Designing a nanobody against PilH

The target is the twitching motility two-component system response regulator PilH, from unclassified Massilia.

Target sequence: MASQKILVVDDSASQRMLVAALLTQEGHQVIMACDGEEAVRLSKSELPDLIIMDIVMPGLNGFQATRAITSDEATWHIPVILLTSKDMDSDRVWALRQGATAFMNKPLNHSALLELVNTLA

Starting nanobody, numbered sequentially along the chain: QVQLVESGGGLVQAGGSLRLSCAASGFTIELSVMAWYRQAPGKEREWVAAISVFNGVTKYADSVKGRFTISRDNAKNTVYLQMNSLKPEDTAVYYCYVFYNGSYWGQGTQVTVSA

Backbone model:
């Protein structure tokens, strides 16, 4: 279980903090962003090992931020887990075509998230 | 209903080869994260290999790099682990892992490599 540097992106402070606490308890270093623009910027400056990104955010949304990250020469290799509040299976293919590595529904199953992080990092 | 059925384990001499299979139903493996893990007696389960969605980018643990190959057959909805140049240290129960809206684990298949 290697310690990873994980960027958590969510415009909801409570949800962002929940995910960050879960990962910190597993020994990971967590950096946080509150919107998609900050996520893109931090992905370049911090070069995290993994990004966990909420889809629905004002401004640059999670799909758009993922595309920006996966299209950039400096960050394209970083795996991105996209989170959604509702099960839109049609969006799964589109999310993965934006370059996301995985797509996960809320509410989060904590053990499943930790297992996925371990598999991708 | 997601189901994973593993096969292909067995007893083999050091230097030998085995191919593990993990047949999946209830989802499309191309849209899933697929991996192999293993657990030796008295040890914690460890990651072995993973294959990414769509483009099929593969990753391997250092201990198996160059010897093991993960692959998938989308038509058969099956992921494989080709294990070559097997060593006694590879002895373990091998588990198929899938993430599709949740984590799913196979039942495990025993691989035993005799000296």
């Amino acid at each position: 279980m290697a310690s990873q540097k994980i960027l958590v992106v969510d415009d909801s402070a409570s949800q962002r903090m929940l995910v960050a606490a879960l990962l910190t308890q597993e020994g990971h270093q967590v950096i946080m962003a509150c919107d998609g623009e900050e996520a893109v910027r931090l992905s370049k400056s911090e070069l995290p090992d993994l990004i966990i990104m909420d889809i629905v955010m004002p401004g640059l949304n999670g799909f758009q931020a993922t595309r920006a990250i996966t299209s950039d020469e400096a960050t394209w290799h970083i795996p991105v887990i996209l989170l959604t509040s509702k099960d839109m299976d049609s969006d799964r293919v589109w999310a993965l075509r934006q370059g996301a590595t995985a797509f996960m529904n809320k509410p989060l199953n904590h053990s499943a998230l930790l297992e996925l992080v371990n598999t991708l990092a | 209903q997601v189901q994973l059925v593993e096969s292909g384990g067995g007893l083999v001499q050091a230097g030998g080869s085995l191919r593990l299979s993990c047949a999946a139903s209830g989802f499309t493996i191309e849209l899933s994260v697929m991996a192999w893990y293993r657990q030796a007696p008295g040890k914690e389960r460890e990651w072995v290999a993973a294959i990414s969605v769509f483009n099929g980018v593969t990753k391997y643990a250092d201990s198996v790099k160059g010897r093991f190959t993960i692959s998938r057959d989308n038509a058969k909805n099956t992921v494989y682990l080709q294990m070559n140049s097997l060593k006694p240290e590879d002895t373990a129960v091998y588990y198929c892992y899938v993430f599709y809206n949740g984590s799913y684990w196979g039942q495990g298949t025993q691989v035993t490599v005799s000296a």

Every structure and outcome here is computed, and none has been confirmed by experiment.

Round 1. Would one anticipate weaker binding from F to P at position 54 of the nanobody?

Prediction: No, better binding is anticipated. In CDR2, F54 lies against the target's L96 and R97, whereas the compact proline meets target G99. Proline may favor a different loop shape, but the contacts alone do not explain the gain. P54 enters the working design.

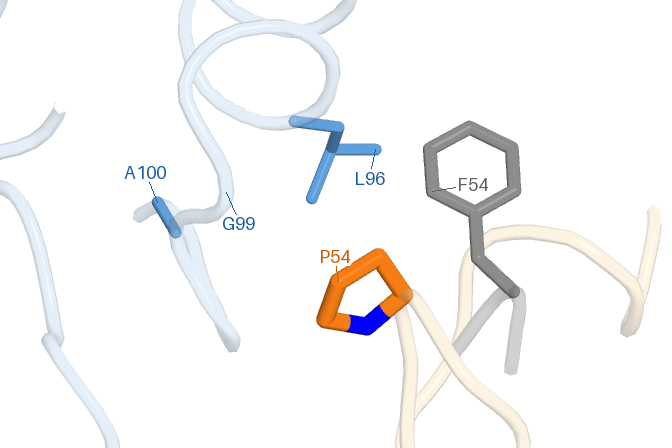
F to P at position 54 near target L96, G99 and A100, with the old binder laid onto the new pose, the old side chain gray, the new one orange and target residues blue. Only one of the repeated predictions is pictured each time, with dashes for its possible hydrogen bonds; the text goes by what most predictions agree on, which may be fewer bonds.

Round 2. What is the expected binding outcome of V to A at position 53 with Y to W at position 97?

Prediction: Probably diminished binding. In CDR2, V53 rests on target T101, which alanine only grazes. In CDR3, Y97 lies against target E115 and T119 and hydrogen-bonds to the backbone of L116. Tryptophan contacts the same helix but bonds to E115 instead. Either replacement could be responsible, and neither is kept.

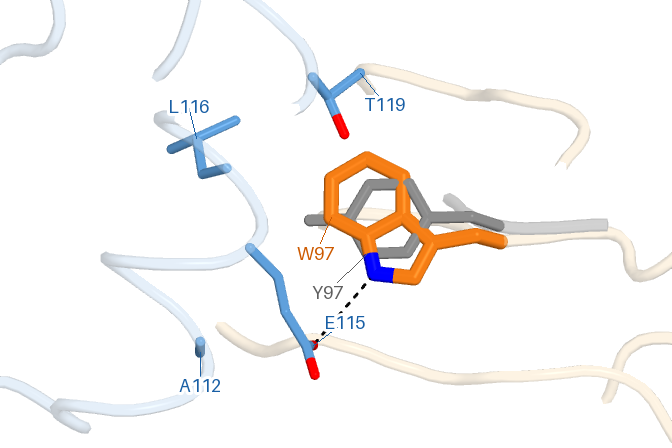
Y to W at position 97, beside target E115, L116 and T119.

Round 3. Before we order F to H at position 99 with Y to D at position 100, is the pair predicted to hurt binding?

Prediction: No, it is essentially neutral. F99 in CDR3 nestles against target A102, M104 and L116. Histidine keeps the M104 and L116 contacts and hydrogen-bonds to the target's F103 backbone. D100 trades tyrosine's packing against target R92 for a salt bridge, while the binder's N101 loses its hydrogen bond to that arginine. Gains and losses may cancel, and the working design stands.

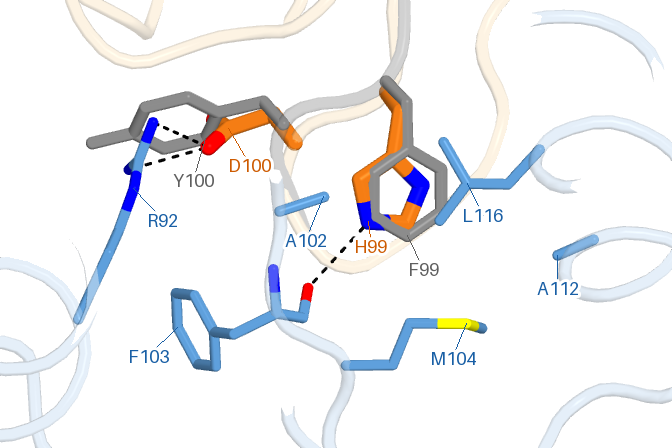
F to H at position 99 and Y to D at position 100, with target R92, F103, M104 and L116.

Round 4. Would one anticipate weaker binding from S to R at position 52 with F to M at position 99?

Prediction: Yes, much weaker binding is anticipated. The variant has no reliable placement on the target. S52 in CDR2 only brushes target T101 and L120, so arginine might crowd that spot, while methionine removes the ring from the hydrophobic patch around target M104. This round cannot separate the effects, and both replacements are dropped.

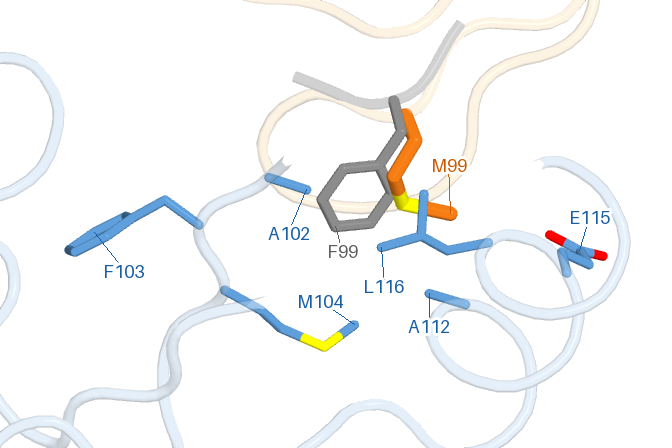
F to M at position 99, laid onto the earlier design's pose near target A102, M104 and L116.

Round 5. What is the expected binding outcome of F to L at position 99?

Prediction: Probably greatly diminished binding, again without a dependable model of the complex. Leucine is hydrophobic too, but branched rather than flat. This suggests that shape matters against target A102, M104 and L116. F99 stays.

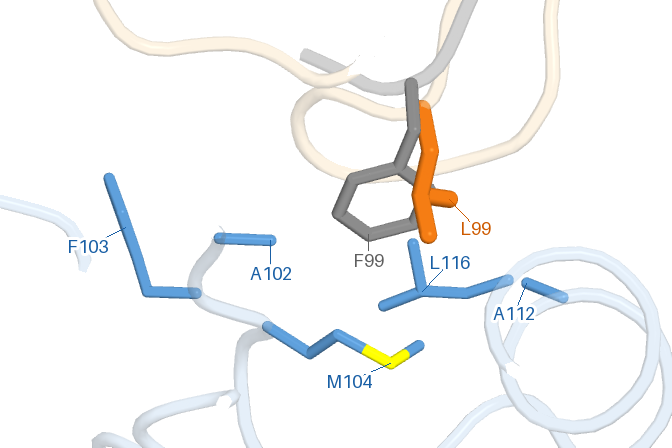
F to L at position 99, near target A102, M104 and L116.

Round 6. Before we order V to R at position 57 with G to N at position 102, is the pair predicted to hurt binding?

Prediction: No, it helps. Neither original residue makes lasting contact with the target. The long R57 reaches from CDR2 to target H77, lying against it and hydrogen-bonding to its backbone. N102 in CDR3 lightly touches target N109 and A112. The arginine's contacts are more substantial, but neither replacement is tested alone, so the credit belongs to the pair. Both join the working design.

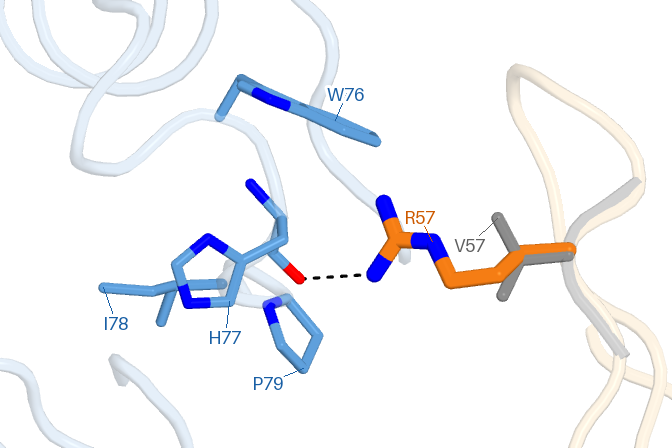
V to R at position 57, beside target W76 and H77.

Round 7. Would one anticipate weaker binding from V to H at position 33?

Prediction: Yes, far weaker binding is anticipated. V33 in CDR1 fits against target T101, L116 and L120. Histidine keeps the leucine contacts and hydrogen-bonds to target T119, but the binder loses hydrogen bonds elsewhere: Y37 to target T119, Y97 to the target's L116 backbone, and the Y100 backbone to target R92. The larger, polar ring probably disturbs the surrounding fit. V33 stays.

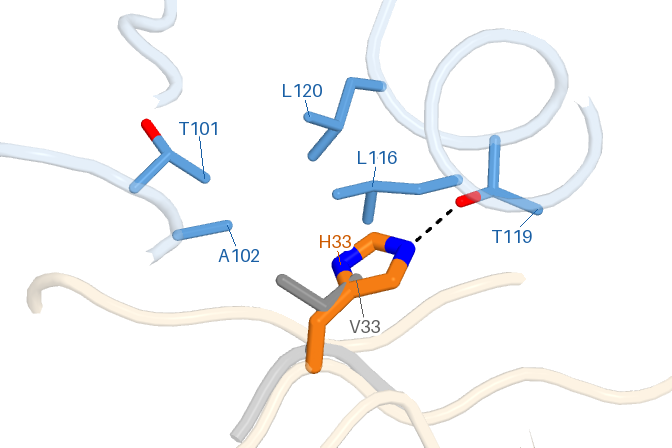
V to H at position 33, among target T101, L116, T119 and L120.

Round 8. What is the expected binding outcome of Y to K at position 97?

Prediction: Probably greatly diminished binding, with no trustworthy bound arrangement. Lysine could in principle pair with target E115. However, it lacks the broad ring that covers E115 and T119 and the hydroxyl suited to bonding with the target's L116 backbone, which may explain the loss. Y97 stays.

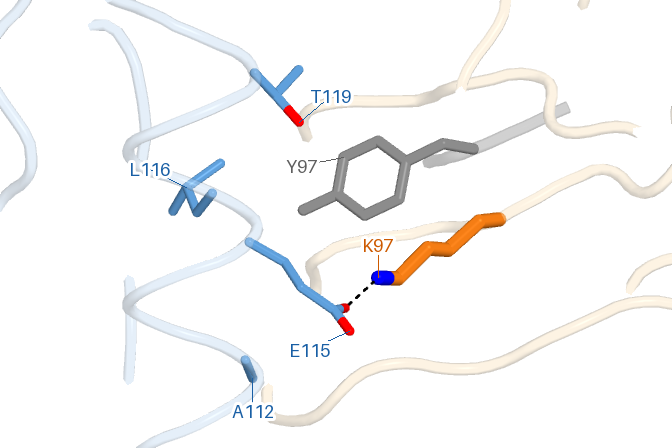
Y to K at position 97, near target E115, L116 and T119.

Round 9. Before we order N to Q at position 101, is it predicted to hurt binding?

Prediction: No, it makes little difference. N101 in CDR3 now only skims target R92 and F103. The longer glutamine rests against R92, and the binder's L31 backbone gains a hydrogen bond to that arginine. These additions bring no clear benefit, so N101 stays.

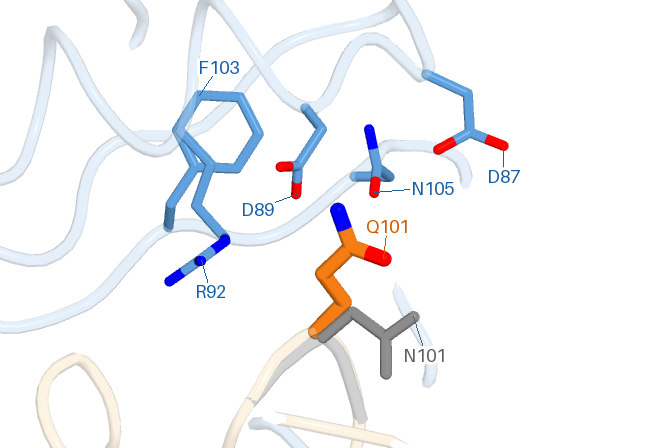
N to Q at position 101, near target R92 and F103.

Round 10. Would one anticipate weaker binding from L to D at position 31?

Prediction: No, comparable binding is anticipated. L31 in CDR1 leans on target L96. Aspartate keeps that contact and hydrogen-bonds to target R92 through its own backbone, without forming a salt bridge. The site seems exposed enough to accept a charge. The working design is unchanged.

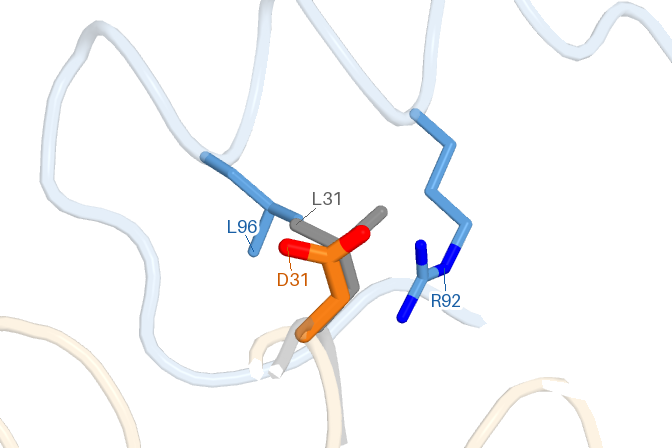
L to D at position 31, beside target R92 and L96.

Round 11. What is the expected binding outcome of L to Q at position 31 with F to R at position 99?

Prediction: Probably greatly diminished binding, and the variant cannot be placed with confidence. Position 31 has just tolerated a polar residue, so the likelier cause is arginine bringing a charge into the hydrophobic patch of target A102, M104 and L116. The pairing leaves that unproven, and neither replacement is kept.

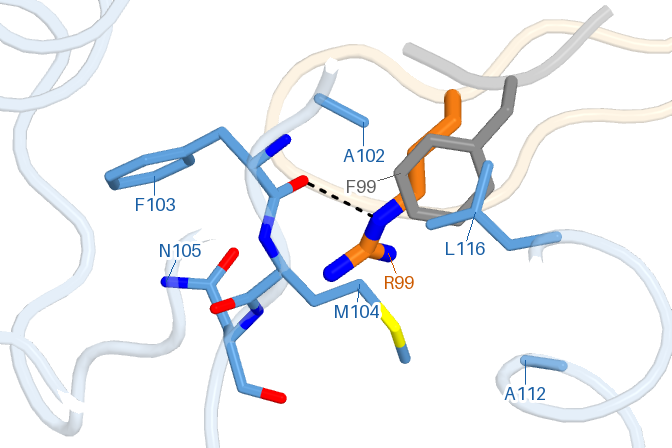
F to R at position 99, near target A102, M104 and L116.

Round 12. Before we order Y to D at position 100 on its own, is it predicted to hurt binding?

Prediction: No, it is essentially neutral. Y100 lies against target R92 and hydrogen-bonds to it through the binder's backbone. Aspartate exchanges these for a salt bridge, apparently an equally good way to engage the arginine. Y100 stays.

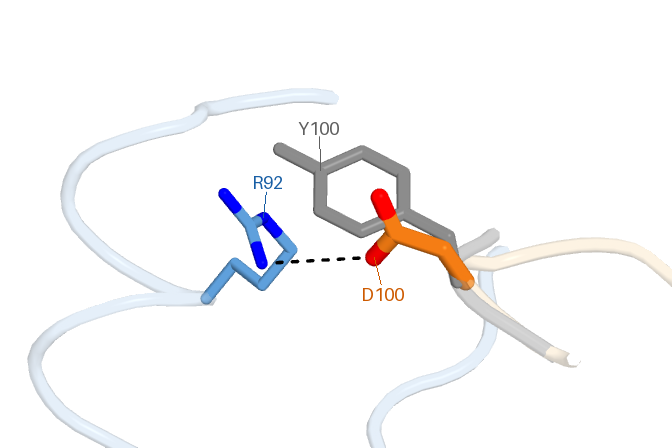
Y to D at position 100, beside target R92.

Round 13. Would one anticipate weaker binding from F to M at position 99 on its own?

Prediction: Yes, weaker binding is anticipated. Methionine still reaches target M104 and L116, but touches A112 in place of A102. A flexible chain seems a poor substitute for a ring here. The loss is milder than in round 4, hinting that R52 contributed there, although the working design has since changed. F99 stays.

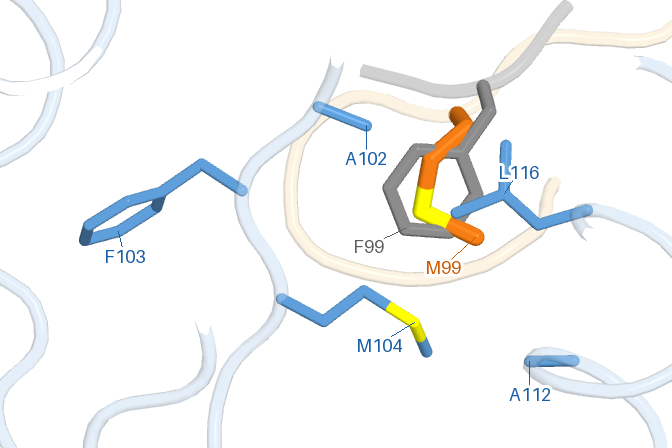
F to M at position 99, among target A102, M104, A112 and L116.

Round 14. What is the expected binding outcome of Y to L at position 97?

Prediction: Probably diminished binding. Leucine only grazes target E115 and T119 and cannot make tyrosine's hydrogen bond. The binder's F99 leaves target A102 and M104 for E115 and T119, and its S103 loses a hydrogen bond to the target's A112 backbone. A new bond from the binder's L31 backbone to target R92 does not compensate. Y97 appears to help position the rest of CDR3, and it stays.

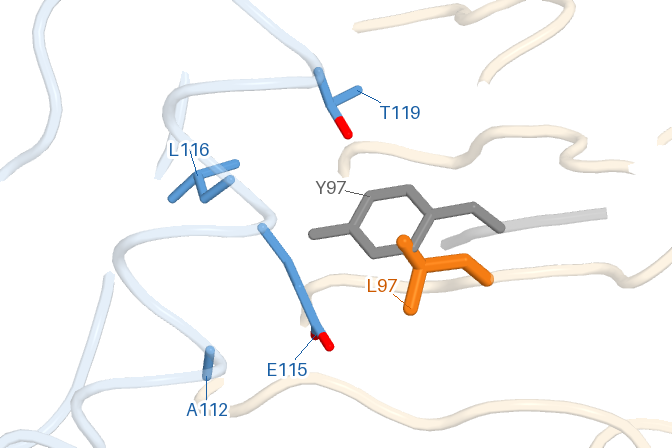
Y to L at position 97, beside target E115, L116 and T119.

Round 15. Before we order M to S at position 34, is it predicted to hurt binding?

Prediction: No, it has little effect. Neither residue at this CDR1 position makes persistent contact with the target. Position 34 usually points into a nanobody's core, so the result need not mean that serine is harmless to folding. M34 stays.

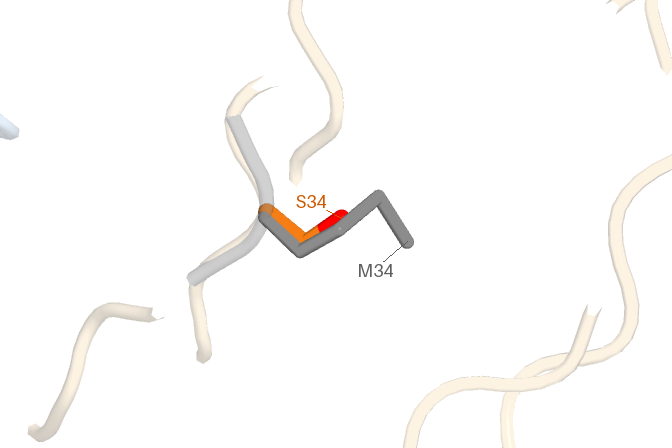
M to S at position 34, with no target residue close enough to be drawn.

Round 16. Would one anticipate weaker binding from L to R at position 31?

Prediction: No, comparable binding is anticipated. Like aspartate, arginine preserves leucine's contact with target L96 and adds a hydrogen bond from its own backbone to target R92. Opposite charges fare alike, suggesting that charge matters little here. L31 stays.

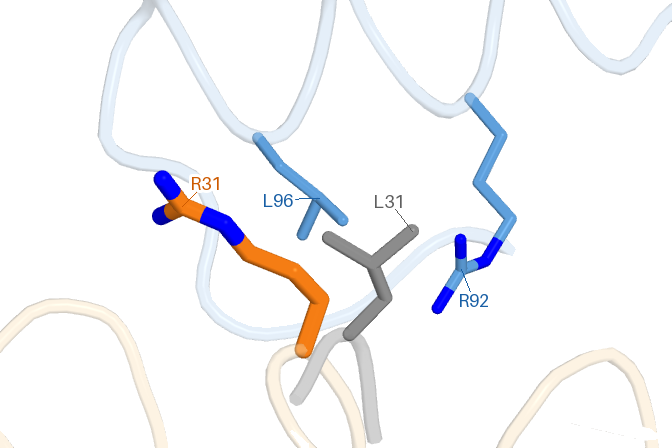
L to R at position 31, beside target R92 and L96.

Round 17. What is the expected binding outcome of N to D at position 101?

Prediction: Probably unchanged binding. Asparagine skims target R92 and F103, and aspartate only brushes R92, forming no salt bridge despite its charge. The binder's N102 gains a hydrogen bond to target N109 without clear benefit. N101 stays.

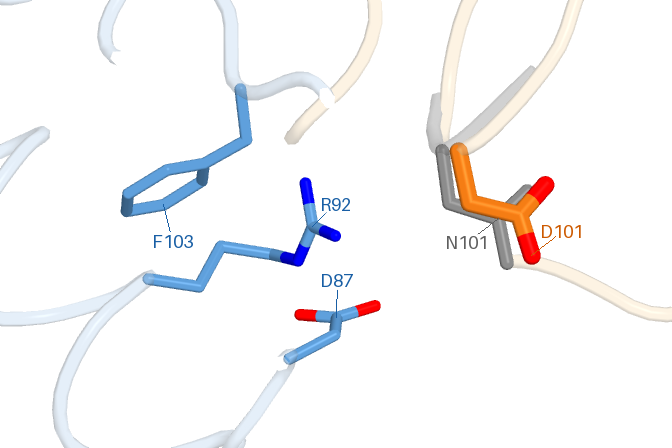
N to D at position 101, near target D87, R92 and F103.

Round 18. Before we order P to F at position 54, is it predicted to hurt binding?

Prediction: No, it helps, and F54 returns to the working design. The ring lies against target L96 and R97, replacing proline's contact with G99. The binder's L31 gains contact with target V93, and its R57 with target W76. Meanwhile, binder V53 leaves target T101, and the binder's Y100 backbone loses its bond to target R92. This reverses round 1, yet both steps are favored. R57 and N102 arrived in between, so the preference may depend on them, though the contacts do not settle why.

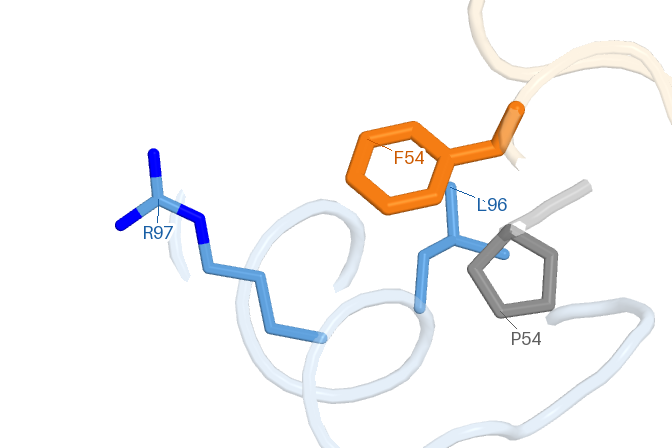
P to F at position 54 beside target L96 and R97, with the old binder laid onto the new pose.

This is the best design overall, with a confidently modelled interface and far better predicted binding than the start. It differs from the start only by V to R at position 57 and G to N at position 102.

Final nanobody: QVQLVESGGGLVQAGGSLRLSCAASGFTIELSVMAWYRQAPGKEREWVAAISVFNGRTKYADSVKGRFTISRDNAKNTVYLQMNSLKPEDTAVYYCYVFYNNSYWGQGTQVTVSA

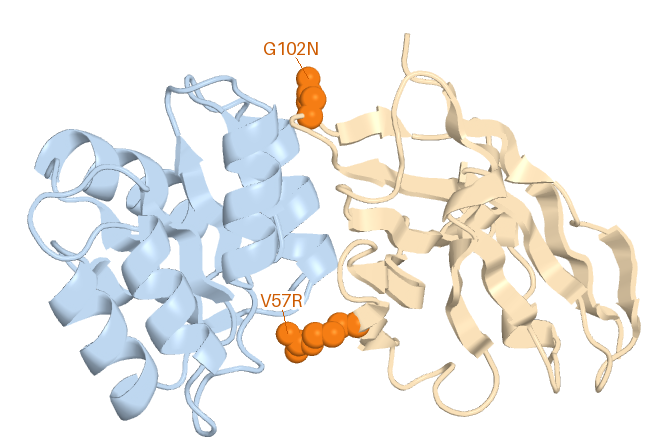
The whole final complex, with the target pale blue, the binder pale orange and the side chains that differ from the start as orange spheres.

For this target, the predictions favor a close-fitting core: a small hydrophobic residue at binder position 33 against target T101, L116 and L120, tyrosine at 97 against the helix bearing E115 and T119, and a flat ring at 99 against A102, M104 and L116. Phenylalanine serves at 99, with histidine tolerated in the one pairing tried. The binder's Y37, K59, S103 and W105 add hydrogen bonds, but were never varied.

Around that core, the predictions favor R57 reaching target W76 and H77 together with N102 bonding to target N109 and, in their company, F54 against target L96 and R97. Binder positions 31, 100 and 101 tolerate charged replacements without a clear gain. The predictions argue against a bulky polar residue at 33 and against giving up the ring at 97 or 99, even for another hydrophobic side chain.